A methionine on one of the target's helices lies in the middle of this binding site, with a tyrosine, valines and glutamates nearby. The target is a resolvase/invertase-type recombinase catalytic domain-containing protein from Eubacteriales, and the starting minibinder meets that methionine with both of its helices.

Target sequence: MKNSIKQQGNRVWIYCRVDCLDDMALKFQQEQMAEYARKQGWEVIGITAEQESGLDFNRKGLKEIMEAVKAERVDIVLAKSVCRIGRDVYKTMECVEWMNRYGVKLISADNGEVDFKPANDIIGFMMTV

Starting binder: SLEAKFFEAAAQLYAFYISMMRIAKRSGWSREDEQKILEYYRSRLAMLVEAFLRKMERRARRRRNQ

Here is the predicted structure of the unmutated complex.
């Protein structure tokens, strides 16, 4: 019996990143994340893979994910580890907070679940009258 | 209530902080990384408190004008 209630958050955008030009490492990361999502029964709706510095938070791949999040087409961003999002922890936490504002959670396969429920509504409290 | 919403937001912020600290410890992140997690938490908590105090002041003003 599938849970057909509208609260099911199973649409996944896979994000993969390597710092250097290494097509095989990037491809392997994509395969690992696709298998992870398949085992969870999640629907992969997009994959972003790039060879960019984790210190550049203006990189094209992150912008692509931000647009998908704003369009409300994704429930989960899946990465191999939290550091795939970025190499500055403070800025990475800001990204996770931003995703949570749209009801999107980050899940990292290697770090255990970085599954922050959307009820983390710091910004929502600050913006209410 | 305003108070209930504030405490709910503060609890969620703390849970996020704890989750990130757990990841940092399990993954062997540097002490600098752990300090950045704490700095994030302190910054966001300060913002929540400030917002709460402003909302308290607005509520008090409305009650005087009613």
């Amino acid at each position: 019996m599938k849970n057909s209630i509208k609260q099911q958050g199973n649409r996944v955008w896979i994000y993969c990143r390597v710092d250097c030009l290494d097509d095989m490492a990037l491809k392997f990361q994509q395969e690992q994340m696709a298998e992870y999502a398949r085992k969870q029964g999640w629907e992969v709706i997009g994959i972003t893979a790039e060879q960019e510095s984790g210190l550049d938070f203006n990189r094209k791949g992150l912008k692509e994910i931000m647009e998908a999040v704003k369009a409300e087409r994704v429930d989960i961003v899946l990465a191999k580890s939290v550091c795939r999002i970025g190499r500055d922890v403070y800025k990475t936490m800001e990204c996770v907070e931003w995703m949570n504002r749209y009801g999107v959670k980050l899940i990292s396969a290697d770090n255990g679940e970085v599954d922050f429920k959307p009820a983390n509504d710091i910004i929502g409290f600050m913006m209410t009258v | 209530s305003l108070e209930a919403k504030f405490f709910e937001a503060a609890a969620q912020l703390y849970a996020f902080y704890i989750s990130m600290m757990r990841i940092a410890k399990r993954s062997g992140w540097s002490r600098e990384d752990e300090q950045k997690i704490l700095e994030y938490y302190r910054s966001r908590l300060a913002m929540l408190v400030e917002a709460f105090l402003r909302k308290m002041e607005r509520r008090a003003r409305r009650r005087r004008n009613q």

All structures here are predicted, and every binding outcome is computed from them rather than measured. The binder has 66 residues, so higher numbers always belong to the target. Each mutant is made from, and compared with, the working design, meaning the best so far.

## Mutant 1

Problem: Would R26M, D33E, I37V and R44Q help or hurt the interaction?

Solution: Hurt, badly, in the prediction. No reliable complex emerges. Binder R44 originally forms salt bridges with target E94 and E97, D33 and I37 touch V89, and R26 only grazes N111. Losing the bridging charge is a plausible cause, though no mutation is isolated.

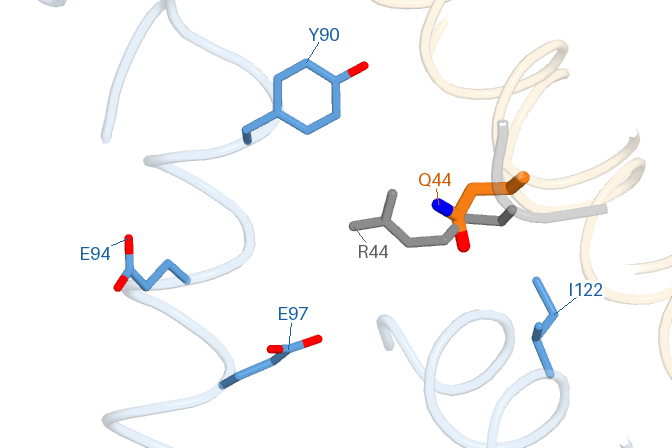
R44Q, with the old side chain gray, the new one orange, and target Y90, E94, E97 and I122 blue. Each close-up shows one of several predicted models, with close polar atoms joined by dashes; the description keeps to bonds found in a majority of the models.

## Mutant 2

Problem: Characterise the effect of A15S and S43D on binding.

Solution: Favourable: predicted binding improves. Binder S15 hydrogen-bonds to target D115, where alanine has no steady partner. D43 keeps serine's hydrogen bond to target Y90 and also packs against that residue. Either may contribute, and both enter the working design.

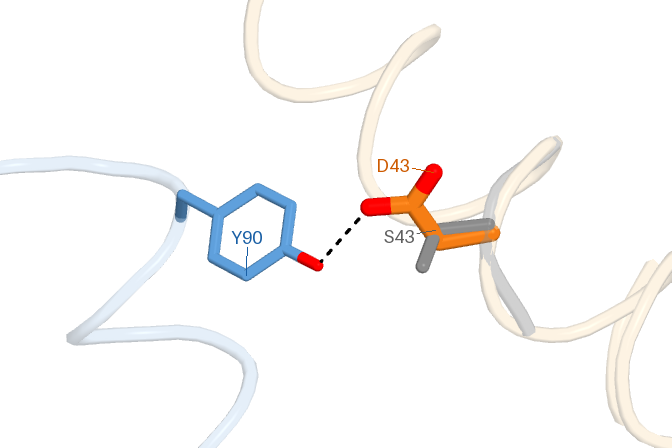
S43D beside target Y90.

## Mutant 3

Problem: Is the combination of F16L, M20F, E39K and M47Q a gain or a loss?

Solution: Seemingly a gain, as modelled. Binder M20 touches only target M93, whereas F20 reaches T92, M93, V96 and V114. Position 16 gives up much of that patch and moves against E97, so the aromatic ring effectively changes places, perhaps fitting better. K39 and Q47 keep their respective partners, Y90 and M126. Binder S19 gains a hydrogen bond to the D115 backbone, while the S15 bond and the R44 bridge to E94 disappear. All four mutations are carried forward.

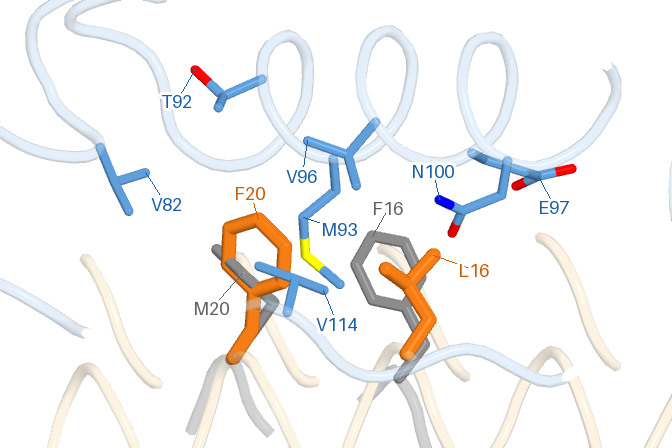
F16L and M20F among target T92, M93, V96, E97 and V114.

## Mutant 4

Problem: Would A11S, Q12Y, L13H and A51S likely compromise the binder's hold?

Solution: Yes, the predicted hold weakens greatly, and the binder's placement becomes uncertain. Beforehand, binder Q12 hydrogen-bonds to the target backbone from N120 to I122, L13 rests on I122, A51 meets F125 and M126, and A11 has no steady contact. Removing the amide while making nonpolar contacts polar may undo this region.

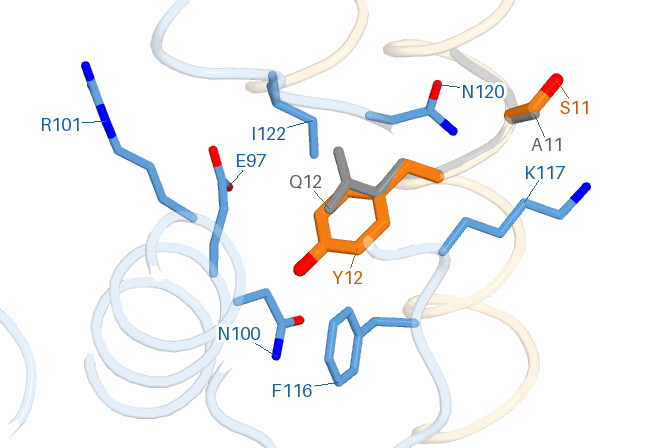
Q12Y and A11S laid onto the earlier pose, near target K117, N120 and I122.

## Mutant 5

Problem: Would E8D, Y17L, W29F and Y40H help or hurt?

Solution: Hurt, by a wide computed margin, with no dependable pose. In the working design, W29 covers target V82 and V89, while Y40 lies against Y90, M93 and E94 and hydrogen-bonds to E97. Smaller rings may fill these spaces poorly, although the changes at E8, near N120, and Y17, near M93, could also matter.

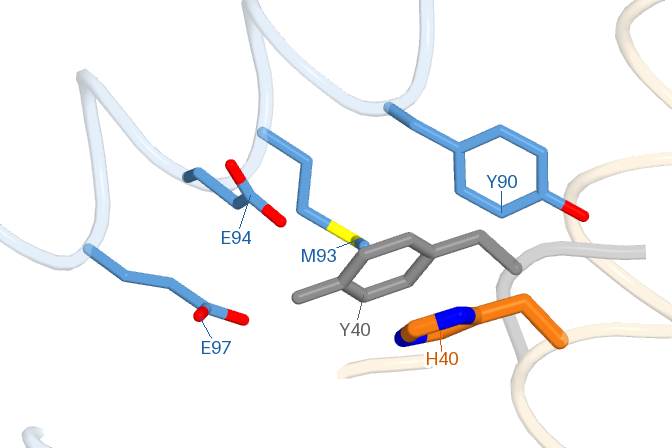
Y40H with target Y90, M93, E94 and E97.

## Mutant 6

Problem: Characterise the effect of I23L on binding.

Solution: Unfavourable: predicted binding suffers. Leucine keeps target V82 and N111 and even adds V114, but binder S27 loses its hydrogen bond to N111 and W29 leaves V82. Moving the side chain's branch point seems to unsettle its neighbours.

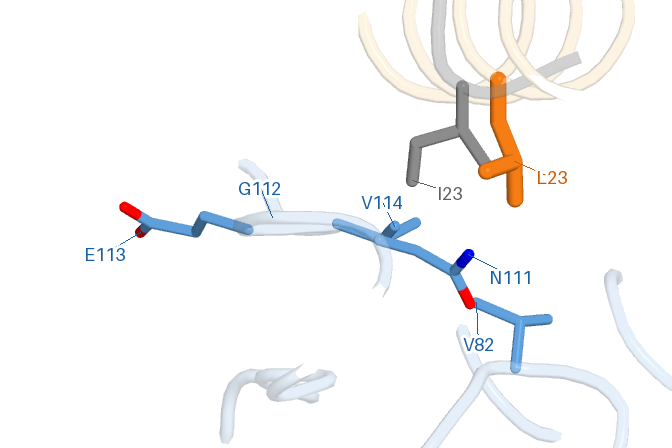
I23L with target V82, N111 and V114.

## Mutant 7

Problem: Do F6V, A9D, L48Y and K55S amount to a gain or a loss?

Solution: Seemingly a heavy loss, and the prediction settles on no clear arrangement. The original residues all touch target F125, and K55 also hydrogen-bonds to T128 and the F125 backbone. Reshaping this cluster and placing a charge beside the ring may be too disruptive.

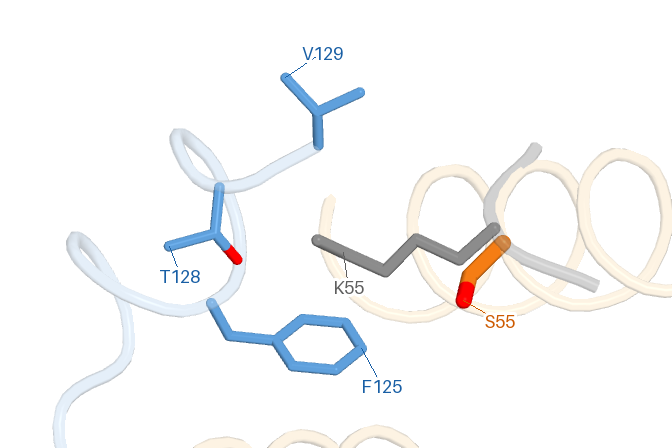
K55S laid onto the earlier pose, with target F125, T128 and V129.

## Mutant 8

Problem: Would S19F likely compromise the binder's hold?

Solution: Yes, severely, as computed. Binder S19 sits against target V114 and hydrogen-bonds to the D115 backbone. Phenylalanine spreads over V82, G112, E113 and V114, but that bond goes, as does the one from binder S27 to N111. Extra packing apparently cannot replace a small polar side chain here.

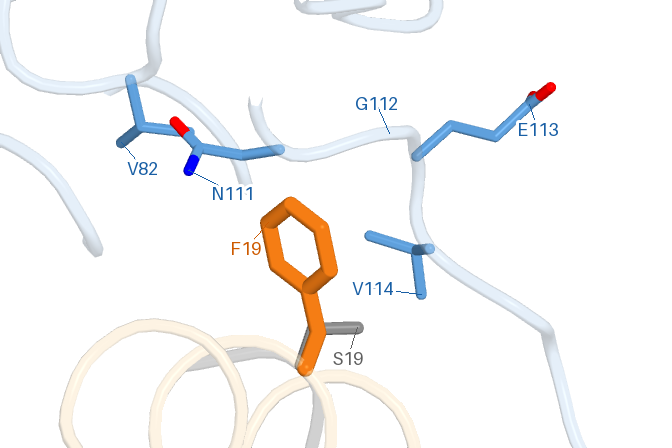
S19F near target V82, G112, E113 and V114, with the old binder laid onto the new pose.

## Mutant 9

Problem: Would K5L and F20Y help or hurt?

Solution: Hurt: predicted binding falls steeply, leaving no trustworthy complex. Binder F20 occupies the largely nonpolar patch around target M93 and V96, where an added hydroxyl could be costly to bury. K5, which touches F125, changes too, so the blame stays uncertain.

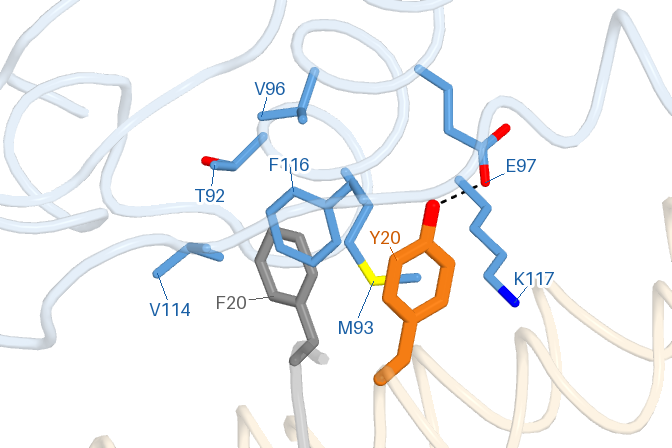
F20Y among target T92, M93, V96 and V114.

## Mutant 10

Problem: Characterise the effect of K36A on binding.

Solution: Favourable: modelled binding improves. Alanine gives up the salt bridge to target D88 but still touches V89. Elsewhere, binder S15 gains packing with F116, L16 with M93 and Y40 with E97, while L2, F6 and A9 leave F125. The shorter side chain may let the binder settle onto the central patch. K36A joins the working design.

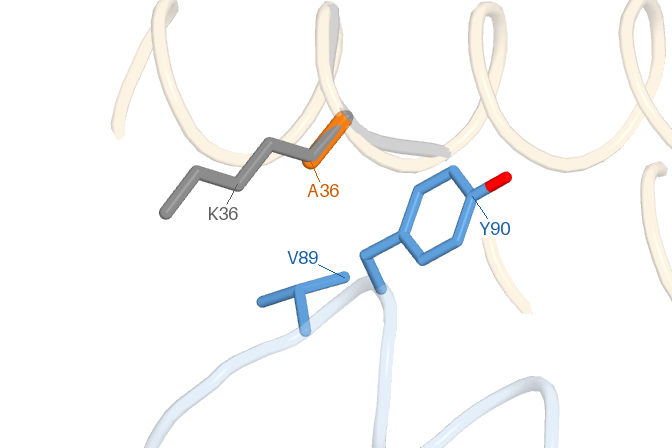
K36A near target V89 and Y90, with the old binder laid onto the new pose.

## Mutant 11

Problem: Are F7Y, A10F, I37Y and Y40E together a gain or a loss?

Solution: Seemingly a large loss in predicted binding, with the pose unresolved. Binder I37 and Y40 both lean on target M93, so the mutations may crowd it while putting a negative charge near E94 and E97. Effects from F7, which touches M126, or the previously unengaged position 10 cannot be separated out.

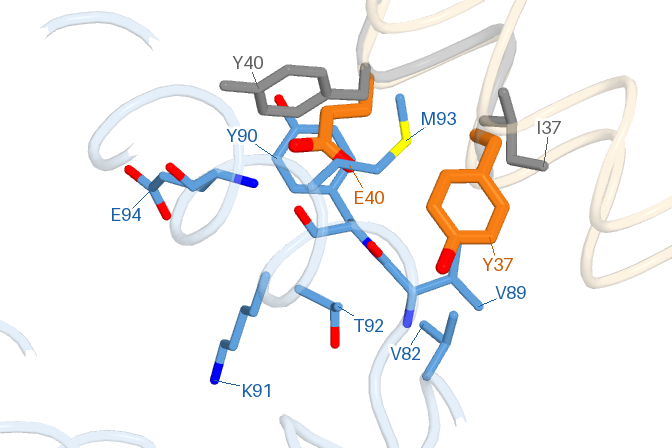
Y40E and I37Y laid onto the earlier pose, with target V89, Y90, M93 and E94.

## Mutant 12

Problem: Would L13I, S19P, A36L and R44Y likely compromise the hold?

Solution: Yes, a far weaker hold is expected, and no convincing pose appears. Proline removes the S19 hydroxyl near target D115 and tends to break helices, while tyrosine cannot reproduce the R44 salt bridge to E97. Leucine adds bulk beside V89, and L13 only brushes E97 beforehand. Several causes are plausible.

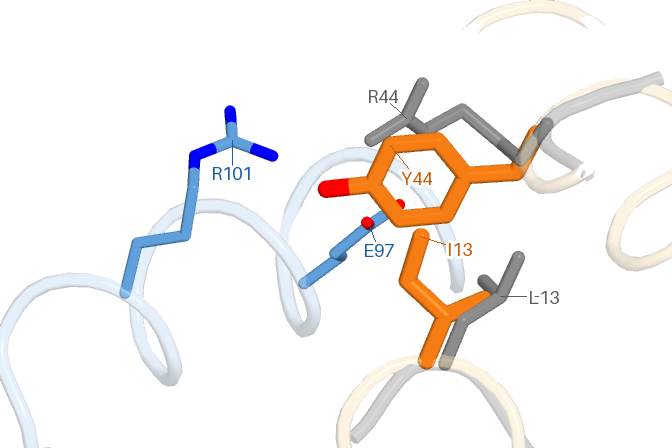
R44Y and L13I laid onto the earlier pose, with target E97 and R101.

## Mutant 13

Problem: Would S19D, S27D, D33E and K39Y help or hurt?

Solution: Hurt, sharply, according to a prediction that cannot place the binder reliably. Binder S19 and S27 supply hydrogen bonds to the D115 backbone and N111, and aspartates there may be repelled by target E113 and D115. The contacts of D33 with V89 and K39 with Y90 are also at stake.

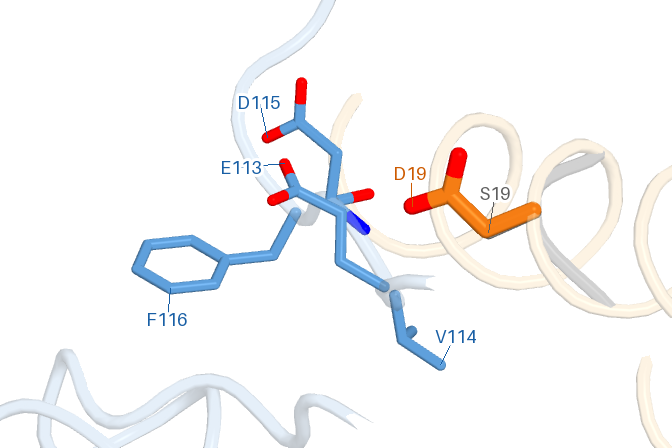
S19D laid onto the earlier pose, with target E113, V114, D115 and F116.

## Mutant 14

Problem: Characterise the effect of F7E and A11M on binding.

Solution: Neutral: predicted binding is essentially unaltered. Binder position 7 loses target M126, and M11 touches P118 just as alanine does. Both positions seem peripheral, and neither mutation is kept.

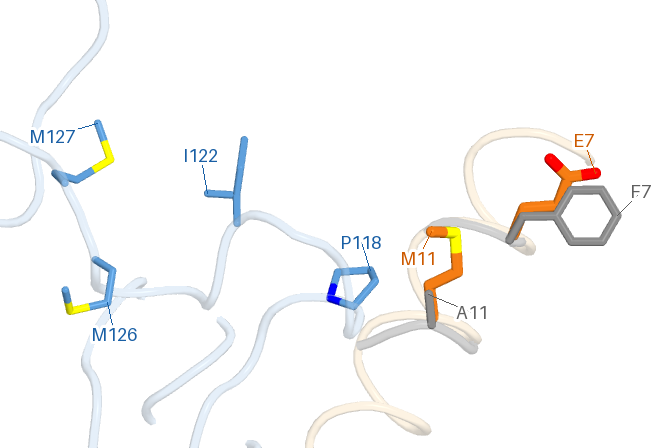
A11M and F7E with target P118, I122, M126 and M127.

## Mutant 15

Problem: Is F20Q a gain or a loss for binding?

Solution: Seemingly a major loss, as computed. Binder F20 covers target V82, T92, M93, V96 and V114, whereas glutamine turns to F116 and the K117 backbone. The binder shifts, and L16 loses M93 and E97. This single change suggests that the nonpolar ring anchors the interface.

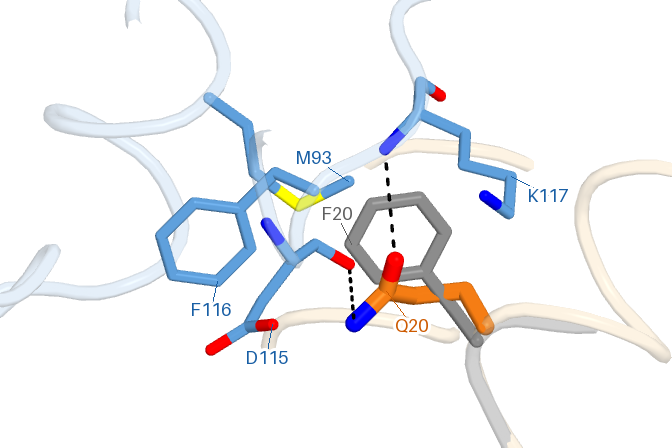
F20Q near target M93, F116 and K117, with the old binder laid onto the new pose.

## Mutant 16

Problem: Would F7E alone likely compromise the hold?

Solution: Unlikely; the predicted hold stays about the same. The contact with target M126 again disappears, which suggests it contributes little. The working design keeps F7.

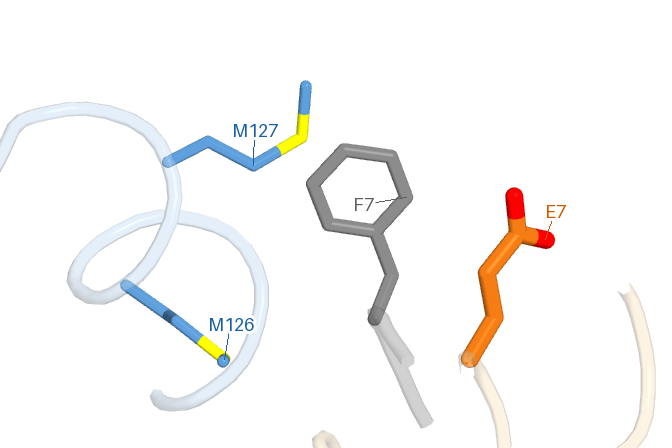
F7E beside target M126 and M127.

## Mutant 17

Problem: Would I23L help or hurt now that the binder carries A36?

Solution: Hurt, and this time the predicted loss is large. Leucine retains target V82 and N111, yet binder S15 loses F116, L16 loses M93 and S19 loses V114. In both backgrounds, the harm seems to travel through the neighbours.

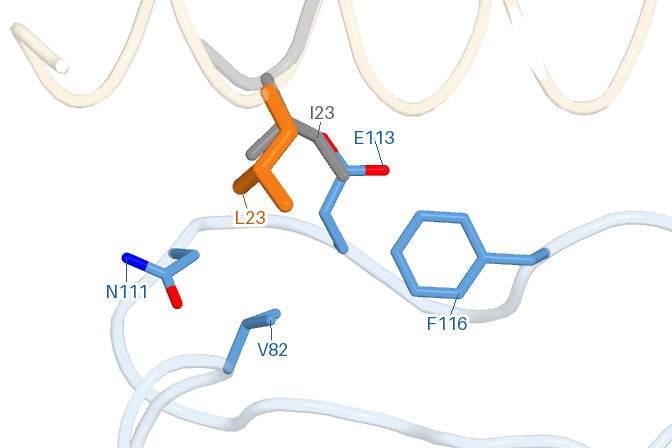
I23L near target V82, N111 and F116, with the old binder laid onto the new pose.

## What the target wants

The best design is mutant 10, which carries A15S, F16L, M20F, K36A, E39K, S43D and M47Q. It has a confidently modelled interface and is predicted to bind far better than the start.

Final binder: SLEAKFFEAAAQLYSLYISFMRIAKRSGWSREDEQAILKYYRDRLAQLVEAFLRKMERRARRRRNQ

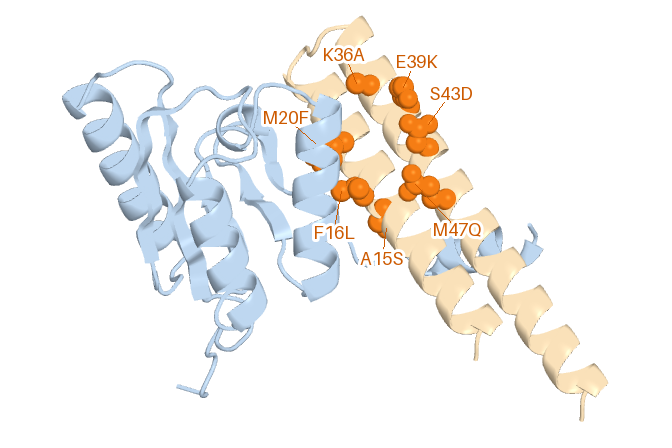
The final complex, with the target pale blue, the binder pale orange and the side chains that differ from the start as orange spheres.

The predictions favour a nonpolar centre, with phenylalanine at binder position 20 against target M93, V96 and V114. Beside it, they prefer a small hydrogen-bonding serine at 19, isoleucine over leucine at 23, and alanine over lysine at 36, even at the price of a salt bridge. Single mutations support each of these choices.

With less certainty, because the evidence comes from combined mutations, they favour L16 beside the central ring, S27 bonding to target N111, W29 over V82 and V89, and I37 on M93. Along the target's helix, they also favour Y40 and positively charged R44 at E97, and D43 at Y90.

The modelled results argue against glutamine at 20, a bulky ring at 19 and, more tentatively, acidic side chains facing the target's own carboxylates. Binder position 7 appears tolerant, so the predictions put more weight on a close fit around M93 than on the outlying contact with M126.